Mutating a nanobody against an AbiEii/AbiGii toxin family protein

The target was a bacterial nucleotidyl transferase of the AbiEii/AbiGii toxin family: MFNSQVHTIILTRLLVDLYKDPYLQSALGFKGGTAAFIFYNLPRFSVDLDFDLLNPAKKELVFERVKSVLEKFGTLTEAVEKRYTLFFLLSYEKGQRNIKVEISKRSNLAEYELKGYLGISMLVMKQDFMAASKLSRQN

The starting nanobody, numbered sequentially, was the first reference: EVQLQASGGGLVQAGGSLRLSCAASRSISTFLAMGWYRQAPGKQRELVASIFFEGYTNYPDSVKGRFAISRDNAENTVYLQMNSLKPEDTAVYYCNTALLGKQEFWGQGTQVTVSS

Folding the sequences together gives this model.
């Protein structure tokens, strides 16, 4: 049976461990529902981590470093480069919902700002860009 | 809302020890994480220790092996044991907490001064 408290704990530990790596800290822009929930108080059930790849030249090492962090938490059932994303699917506990981590390779005009959370600095997509993107998708 | 009270700071000679306490106004068994931070004059606030709900701890290299964070759910208190103190550890020390998926709450600081 899905346990949303455990899922949120694992998501958050993952987020912290990803951003503890200085290479990833400068390469990943945090976005999506989890970022909106944590930093902008949007009421959402958050089950995934979504990022932008901020420098295309860093793609290969970002993939390997993200893979290495995720493997500390369980088994990766997928870890692949897709056309527009670096895609990971993590099974942290049998019988629980897997965690999806997606890193978009698409260029965009979004802006990010440095925010602190749990002692780690993160580049987080500015709220205006998240709100506009969300409304566009819901159409 | 969470209220946090940090205490236990003071003046200590280099090489000495101190134990800081952070008492919470409500049960800490529901917190995602609790942490200790420090800020010296003119510097940014920095993490010195954190502890997650399940007991996972995290320390920066500058204090690893010297500082230890622990929690006591029955007393709603988180502790920071600081050993082998150095003058560079002089700062105001703050505790904080995060509820599941929410922004952090901060306590008032306690001054730690380490003399040579």
């Amino acid at each position: 049976m899905f346990n949303s408290q455990v899922h949120t704990i694992i998501l958050t530990r993952l987020l912290v461990d990803l951003y503890k790596d200085p290479y990833l800290q400068s390469a990943l822009g945090f976005k999506g529902g989890t970022a909106a929930f944590i930093f902008y108080n949007l009421p959402r059930f958050s089950v995934d981590l979504d990022f932008d790849l901020l420098n295309p030249a860093k793609k290969e090492l970002v993939f390997e470093r993200v893979k290495s962090v995720l493997e500390k938490f369980g088994t990766l059932t997928e870890a692949v480069e897709k056309r527009y994303t670096l895609f990971f699917l993590l099974s942290y506990e049998k019988g629980q919902r897997n965690i999806k981590v997606e890193i978009s390779k698409r260029s965009n005009l979004a802006e990010y700002e440095l925010k602190g959370y749990l002692g780690i600095s993160m580049l987080v997509m500015k709220q205006d860009f998240m709100a506009a993107s969300k409304l566009s998708r819901q159409n | 809302e969470v209220q946090l009270q940090a205490s236990g700071g003071g003046l200590v000679q280099a090489g000495g020890s101190l134990r800081l306490s952070c008492a919470a106004s409500r049960s800490i068994s529901t917190f995602l994480a609790m942490g200790w931070y420090r800020q010296a004059p003119g510097k940014q606030r920095e993490l010195v220790a954190s502890i997650f709900f399940e007991g996972y701890t995290n320390y920066p290299d500058s204090v690893k092996g010297r500082f230890a964070i622990s929690r006591d759910n029955a007393e709603n208190t988180v502790y920071l044991q600081m050993n082998s103190l150095k003058p560079e550890d002089t700062a105001v020390y703050y505790c904080n907490t995060a509820l599941l998926g929410k922004q952090e709450f901060w306590g008032q600081g306690t001054q730690v001064t380490v003399s040579s």

Every structure and binding outcome below was predicted, and none was measured.

The first variant was L32E/N58G/E104G. In the binder, Leu32 had packed on target Ile9 and Thr12, Asn58 had hydrogen-bonded to target Lys20, and Glu104 had lain against target Tyr117 and Leu118. The mutations weakened predicted binding. No reliable pose emerged, but a charge beside Ile9 and the loss of two side chains were plausible costs.

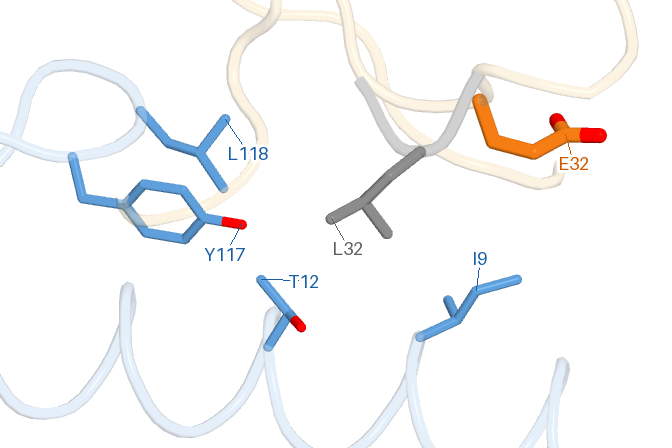
L32E overlaid on the reference pose near target Ile9 and Thr12, with the old side chain gray, the new one orange and target residues blue. These views use one predicted model apiece and draw its polar contacts as dashes; the text goes by what most predictions agree on, which may be fewer bonds.

F53L/E104R changed Phe53, which touched target Ile9, and Glu104, which hydrogen-bonded to the backbone of target Leu118. The modelled complex was likely looser than the reference. Its geometry was uncertain, so neither the smaller side chain nor the charge reversal could be singled out.

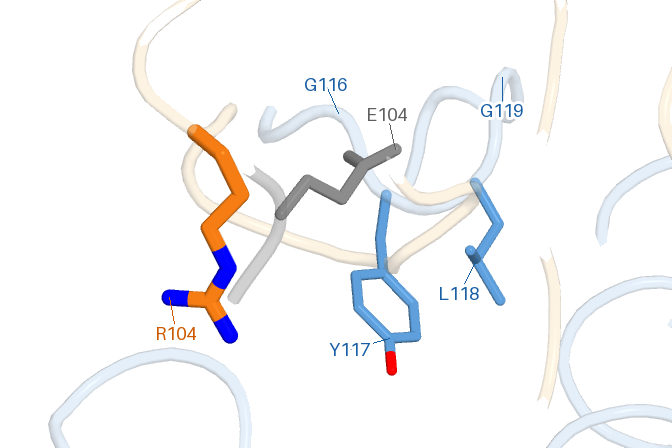
E104R overlaid on the reference pose near target Tyr117 and Leu118.

F52H/Y56H/N58G altered CDR2, where Phe52 packed on target Arg13, Val16 and Leu118, Tyr56 lay on target Arg13, and both Tyr56 and Asn58 hydrogen-bonded to target Lys20. In this binder, the mutations reduced predicted binding. The variant could not be placed reliably; smaller, more polar rings may have covered the target helix poorly.

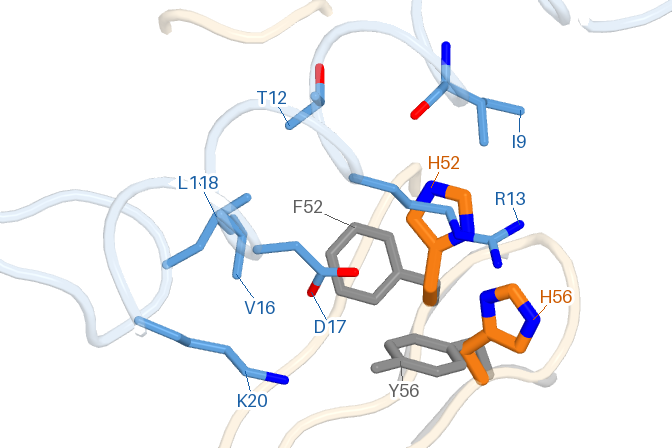
F52H and Y56H overlaid on the reference pose near target Arg13, Val16 and Lys20.

F52R/E54D/Y56H replaced the same two rings and shortened Glu54, the salt-bridge partner of target Arg13. The computed effect was unfavorable for binding. No dependable pose resulted, though Arg52 might have been repelled by target Arg13.

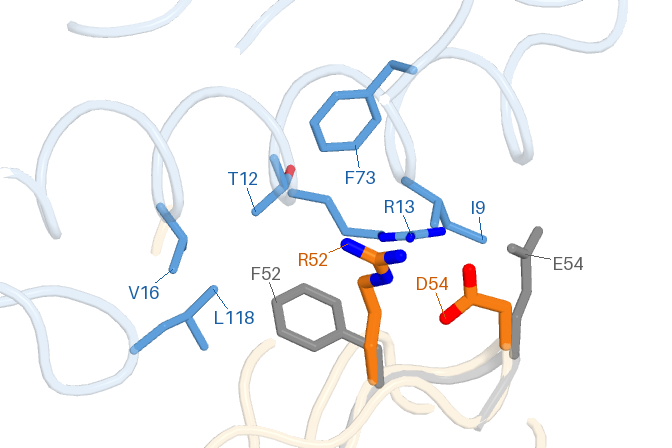
F52R and E54D overlaid on the reference pose near target Arg13 and Val16.

A98G/L100Y moved to CDR3, where Ala98 grazed target Tyr117 and Leu118, and Leu100 packed on target Gln5 and Thr8. The variant's predicted grip loosened. Its contacts were unresolved, but the ring may have been too bulky, or the glycine too flexible.

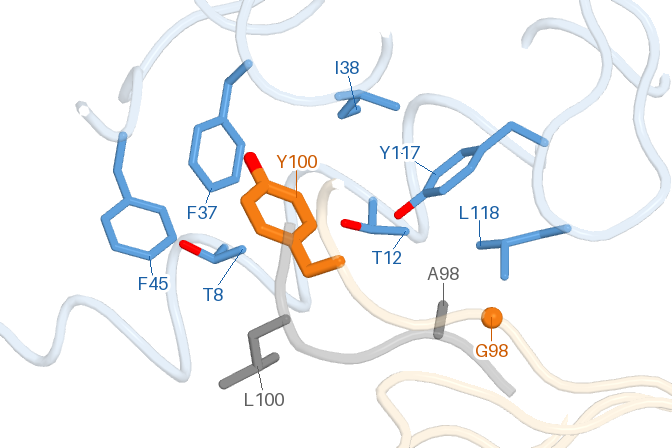
L100Y and A98G near target Thr8, Phe37 and Tyr117.

Consider next F52Y/G101L, which added a hydroxyl to Phe52, beside target Arg13, and a side chain to Gly101, which skimmed target Thr8, Phe37, Ile38 and Tyr117. The pair was predicted to hurt binding. Without a trustworthy pose, the cause remained open.

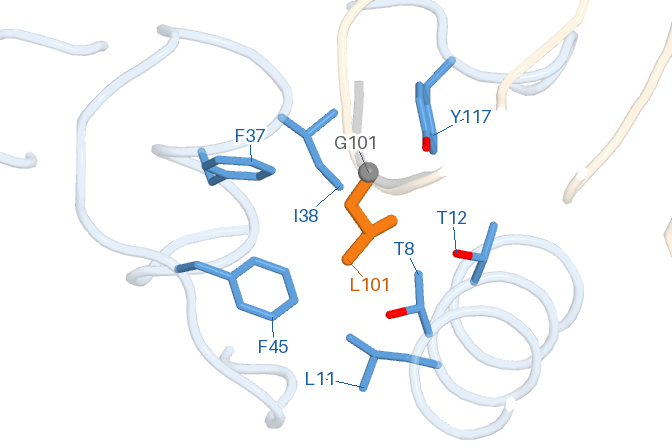
G101L near target Thr8, Phe37 and Ile38.

F52A/Y56F/L100W changed two rings flanking target Arg13, along with the leucine against target Thr8. It weakened predicted binding and gave no settled pose. Alanine offered little packing surface and phenylalanine could not hydrogen-bond to target Lys20, either of which may have mattered.

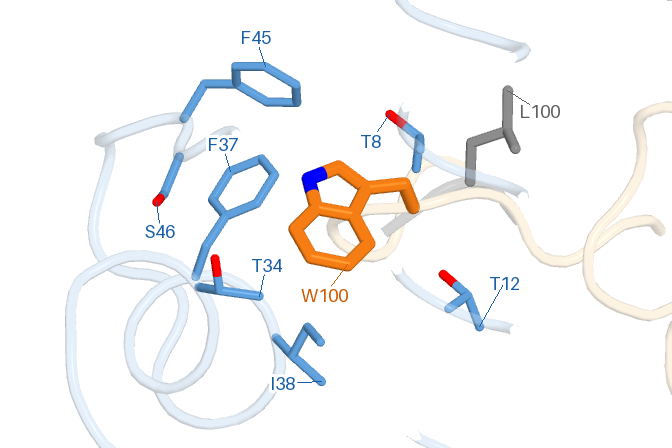
L100W near target Thr8, Phe37 and Ile38.

N58D/K102I replaced Asn58, a partner of target Lys20, and Lys102, whose backbone hydrogen-bonded to target Tyr117. The predicted complex was likely looser than the reference. The pose was again doubtful. Since aspartate should complement a lysine, the branched Ile102 was the more natural suspect.

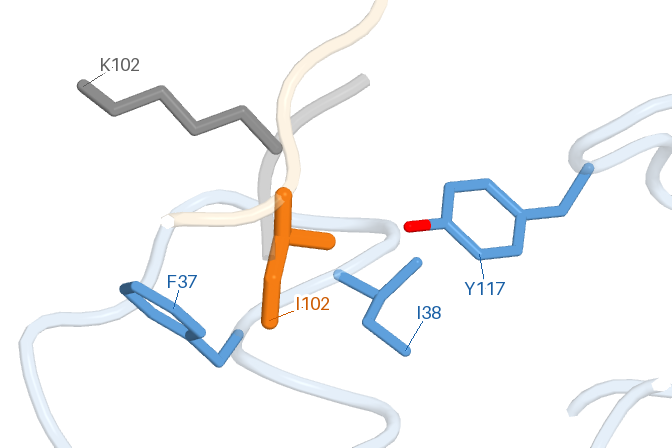
K102I near target Phe37, Ile38 and Tyr117.

L32S/Y56K/G101F altered the leucine on target Ile9, the tyrosine on target Arg13 and the glycine near target Phe37. These mutations reduced computed binding. No clear pose formed, perhaps because Ser32 gave up nonpolar packing and Lys56 faced a positively charged patch.

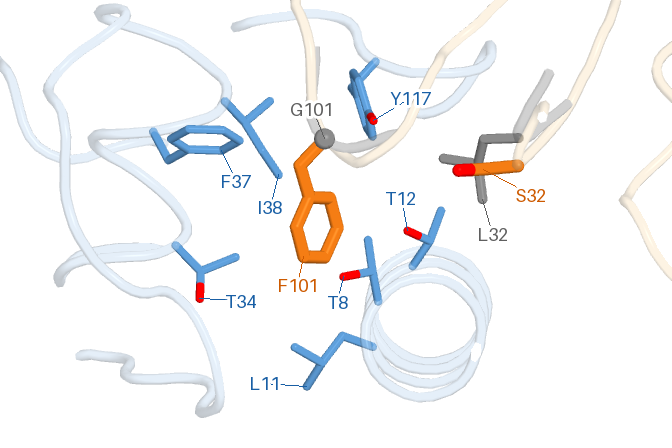
G101F and L32S near target Thr12, Phe37 and Ile38.

A33E/E104V changed two neighbors of target Leu118: Ala33, which just reached it, and Glu104, which packed on it. The predicted effect was unfavorable. The pose was unreliable, but a carboxylate at position 33 may have suited that nonpolar residue badly.

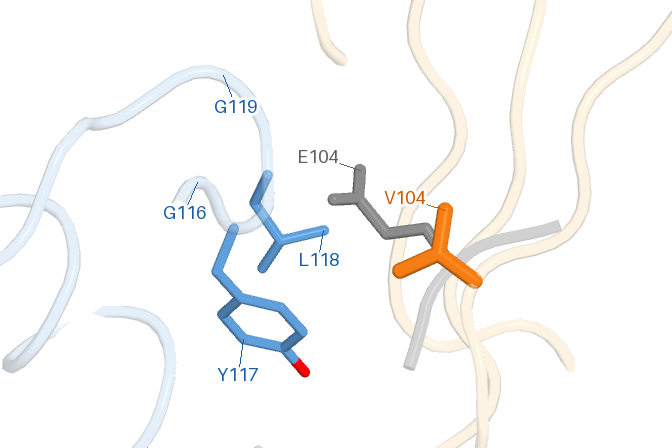
E104V overlaid on the reference pose near target Tyr117 and Leu118.

A33N/E104I revisited the same two contacts with target Leu118. The predicted grip neither tightened nor loosened appreciably, and the reference was kept. This hinted that Glu104 was replaceable, although the variant also lacked a credible pose.

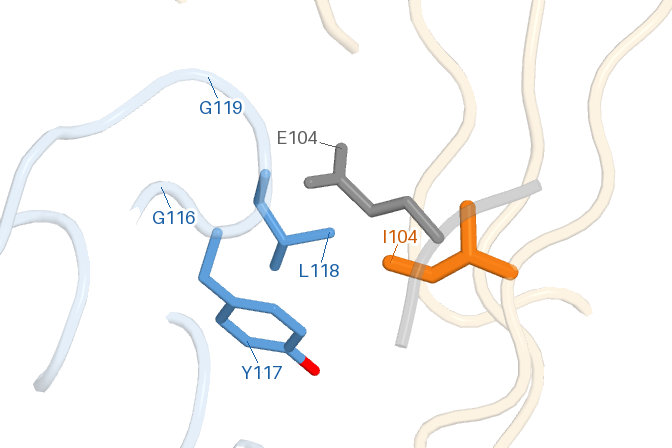
E104I near target Tyr117 and Leu118.

Take next L32V/A33S/E54I, at residues that had touched target Ile9 and Thr12, grazed target Leu118 and paired with target Arg13, respectively. It was predicted to hurt binding. No new contacts could be trusted, but isoleucine could not have kept the salt bridge.

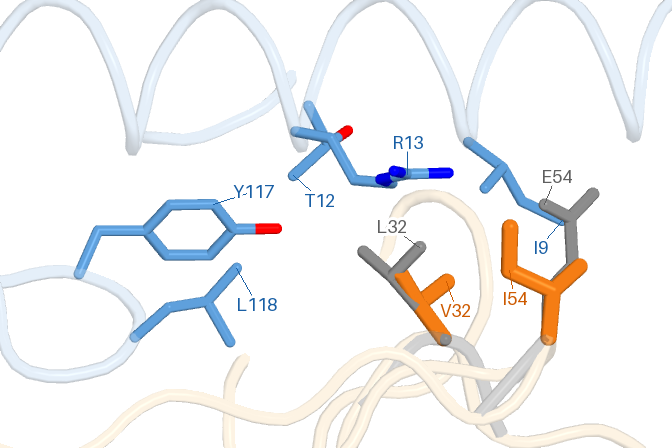
L32V and E54I overlaid on the reference pose near target Ile9, Thr12 and Arg13.

F53L/E54D shortened the residues facing target Ile9 and Arg13. It greatly improved predicted binding and became the reference. Leu53 packed on target Gln5 and Ile9, while Asp54 kept the salt bridge and also reached target Ile9; Leu100 lost contact with target Gln5. Smaller side chains probably let CDR2 sit closer to the helix. Each mutation had already appeared in a poorer variant, which showed how much accompanying changes could matter.

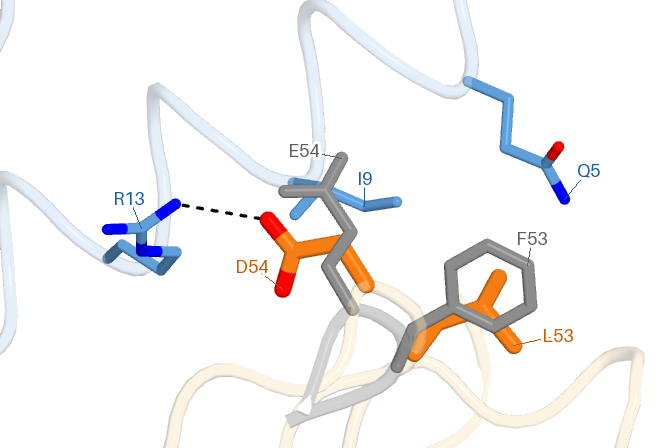
E54D and F53L near target Gln5, Ile9 and Arg13.

N58D/L100G/K102N was built on this new reference, in which Asn58 hydrogen-bonded to target Lys20, Leu100 packed on target Thr8, and Lys102 only brushed target Tyr117. The modelled complex was likely tighter, and all three mutations were carried forward. Asp58 formed a salt bridge with target Lys20, Asn102 packed on target Phe37 and Ile38, and Gly100 made only faint contact. Binder Leu32 gained target Thr8 and the Gly101 backbone bonded to target Tyr117, although Tyr56 lost a hydrogen bond to target Asp17. Charge pairing and a reseated CDR3 may both have contributed.

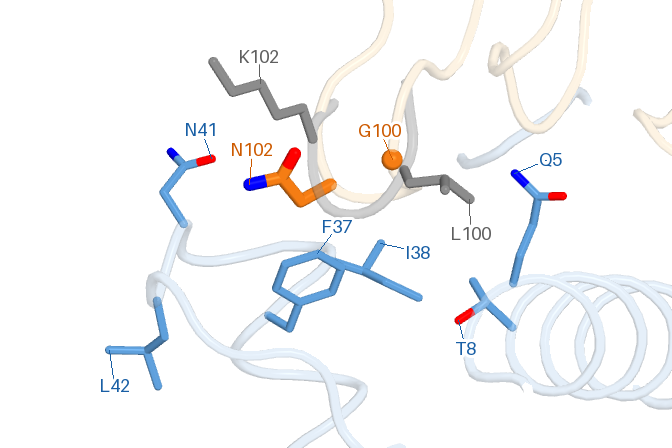
K102N and L100G near target Thr8, Phe37 and Ile38.

A33F/L53V/G101M changed Ala33, at the edge of target Leu118, Leu53, on target Gln5 and Ile9, and Gly101, bonded through its backbone to target Tyr117. The mutations boosted predicted binding, and the variant became the reference. Phe33 packed on target Leu118, and Val53 retained only target Ile9. Met101 kept the backbone bond and nestled among target Thr8, Leu11, Thr12, Phe37 and Ile38. Its flexible chain may have fitted this largely nonpolar groove better than leucine or phenylalanine, though those had been tried with other mutations and with Leu100 still present.

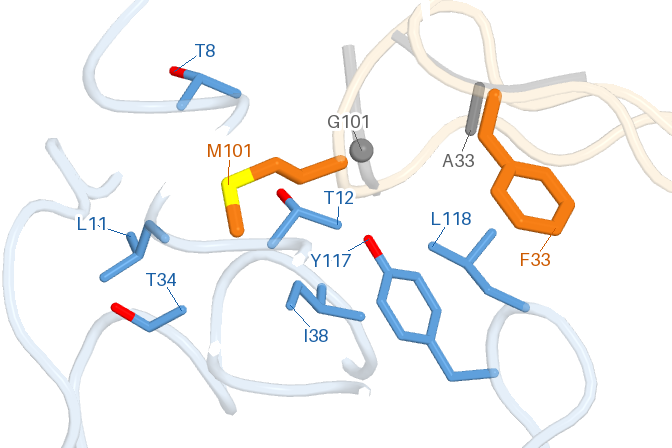
G101M and A33F near target Leu11, Ile38 and Leu118.

L32F/F52Y/N102R enlarged Leu32, on target Thr8, Ile9 and Thr12; Phe52, on target Thr12 and Arg13; and Asn102, which packed on target Phe37 and Ile38 and hydrogen-bonded to target Asn41. The computed effect was unfavorable. Phe32 kept the same partners, Tyr52 added target Ile9, and Arg102 bonded to the backbone of target Phe37 and Leu42. However, framework Tyr37 traded its hydrogen bond to target Gly119 for packing on target Leu118, and framework Leu47 also lost target Gly119. The added bulk may have shifted the whole binder.

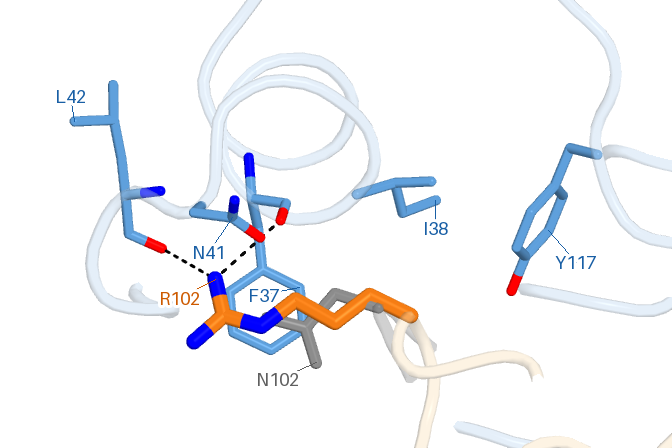
N102R near target Phe37, Asn41 and Leu42.

L32S/A98V/N102S changed the leucine on the target's first helix, the alanine grazing target Leu118 and the asparagine bonded to target Asn41. The predicted grip loosened greatly. Val98 packed on target Leu118, but Ser32 made no lasting contact, Ser102 lost the hydrogen bond, and binder Asp54 left target Ile9. Both serines were probably too short.

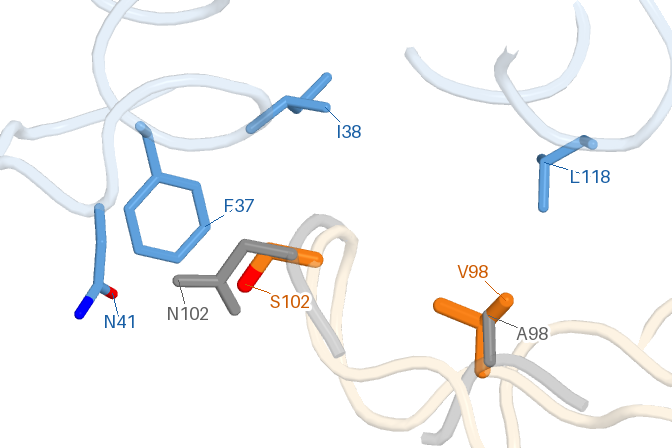
N102S and A98V near target Phe37, Asn41 and Leu118.

Consider F52Y/D58E/N102T, at residues that had engaged target Thr12 and Arg13, target Lys20, and target Phe37, Ile38 and Asn41, respectively. It was predicted to hurt binding severely. Tyr52 again reached target Ile9, and Glu104 gained a bond to the target Leu118 backbone. Glu58 kept the salt bridge but approached the like charge of target Asp17, while Thr102 retained only target Phe37. Repulsion and lost contacts plausibly outweighed the gains.

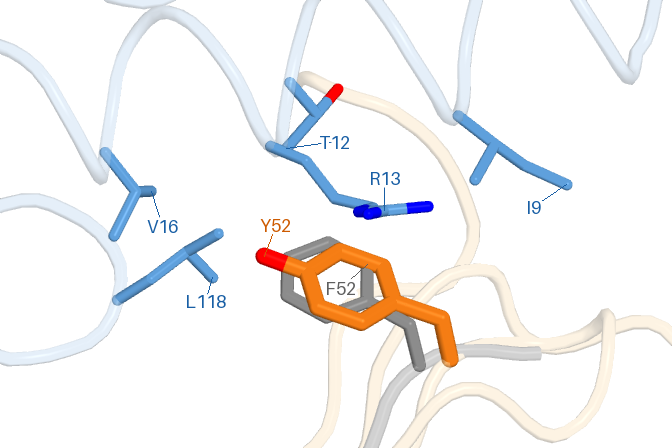
F52Y near target Ile9, Thr12 and Arg13.

The best design carried A33F/F53V/E54D/N58D/L100G/G101M/K102N. It had a confidently modelled interface and was predicted to bind far better than the starting nanobody: EVQLQASGGGLVQAGGSLRLSCAASRSISTFLFMGWYRQAPGKQRELVASIFVDGYTDYPDSVKGRFAISRDNAENTVYLQMNSLKPEDTAVYYCNTALGMNQEFWGQGTQVTVSS

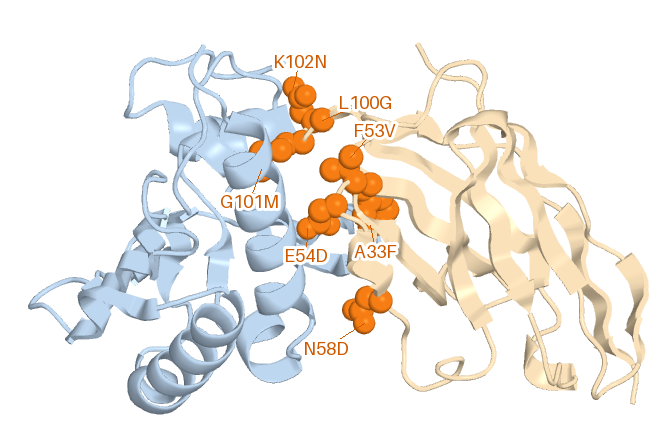
The final complex, with the target pale blue, the binder pale orange and side chains that differ from the start as orange spheres.

Because mutations always came in groups, individual preferences remained inferences. Along the target's first helix, the predictions favored leucine at binder position 32, phenylalanine at 52, a modest aliphatic residue at 53 and tyrosine at 56. They favored aspartates at 54 and 58, paired with target Arg13 and Lys20. In CDR3 they favored glycine at 100, methionine at 101 to fill the groove between target Leu11 and Ile38, and asparagine at 102 to reach target Asn41. Binder Phe33 and Glu104 covered target Leu118, while framework Tyr37 and Leu47 held target Gly119.

The predictions argued against replacing Leu32 or Phe52, even with tyrosine at 52, and against large rings at 100. They also disfavored positive charge near target Arg13 and Lys20, a longer acid near target Asp17, and side chains at 102 too short to reach target Asn41.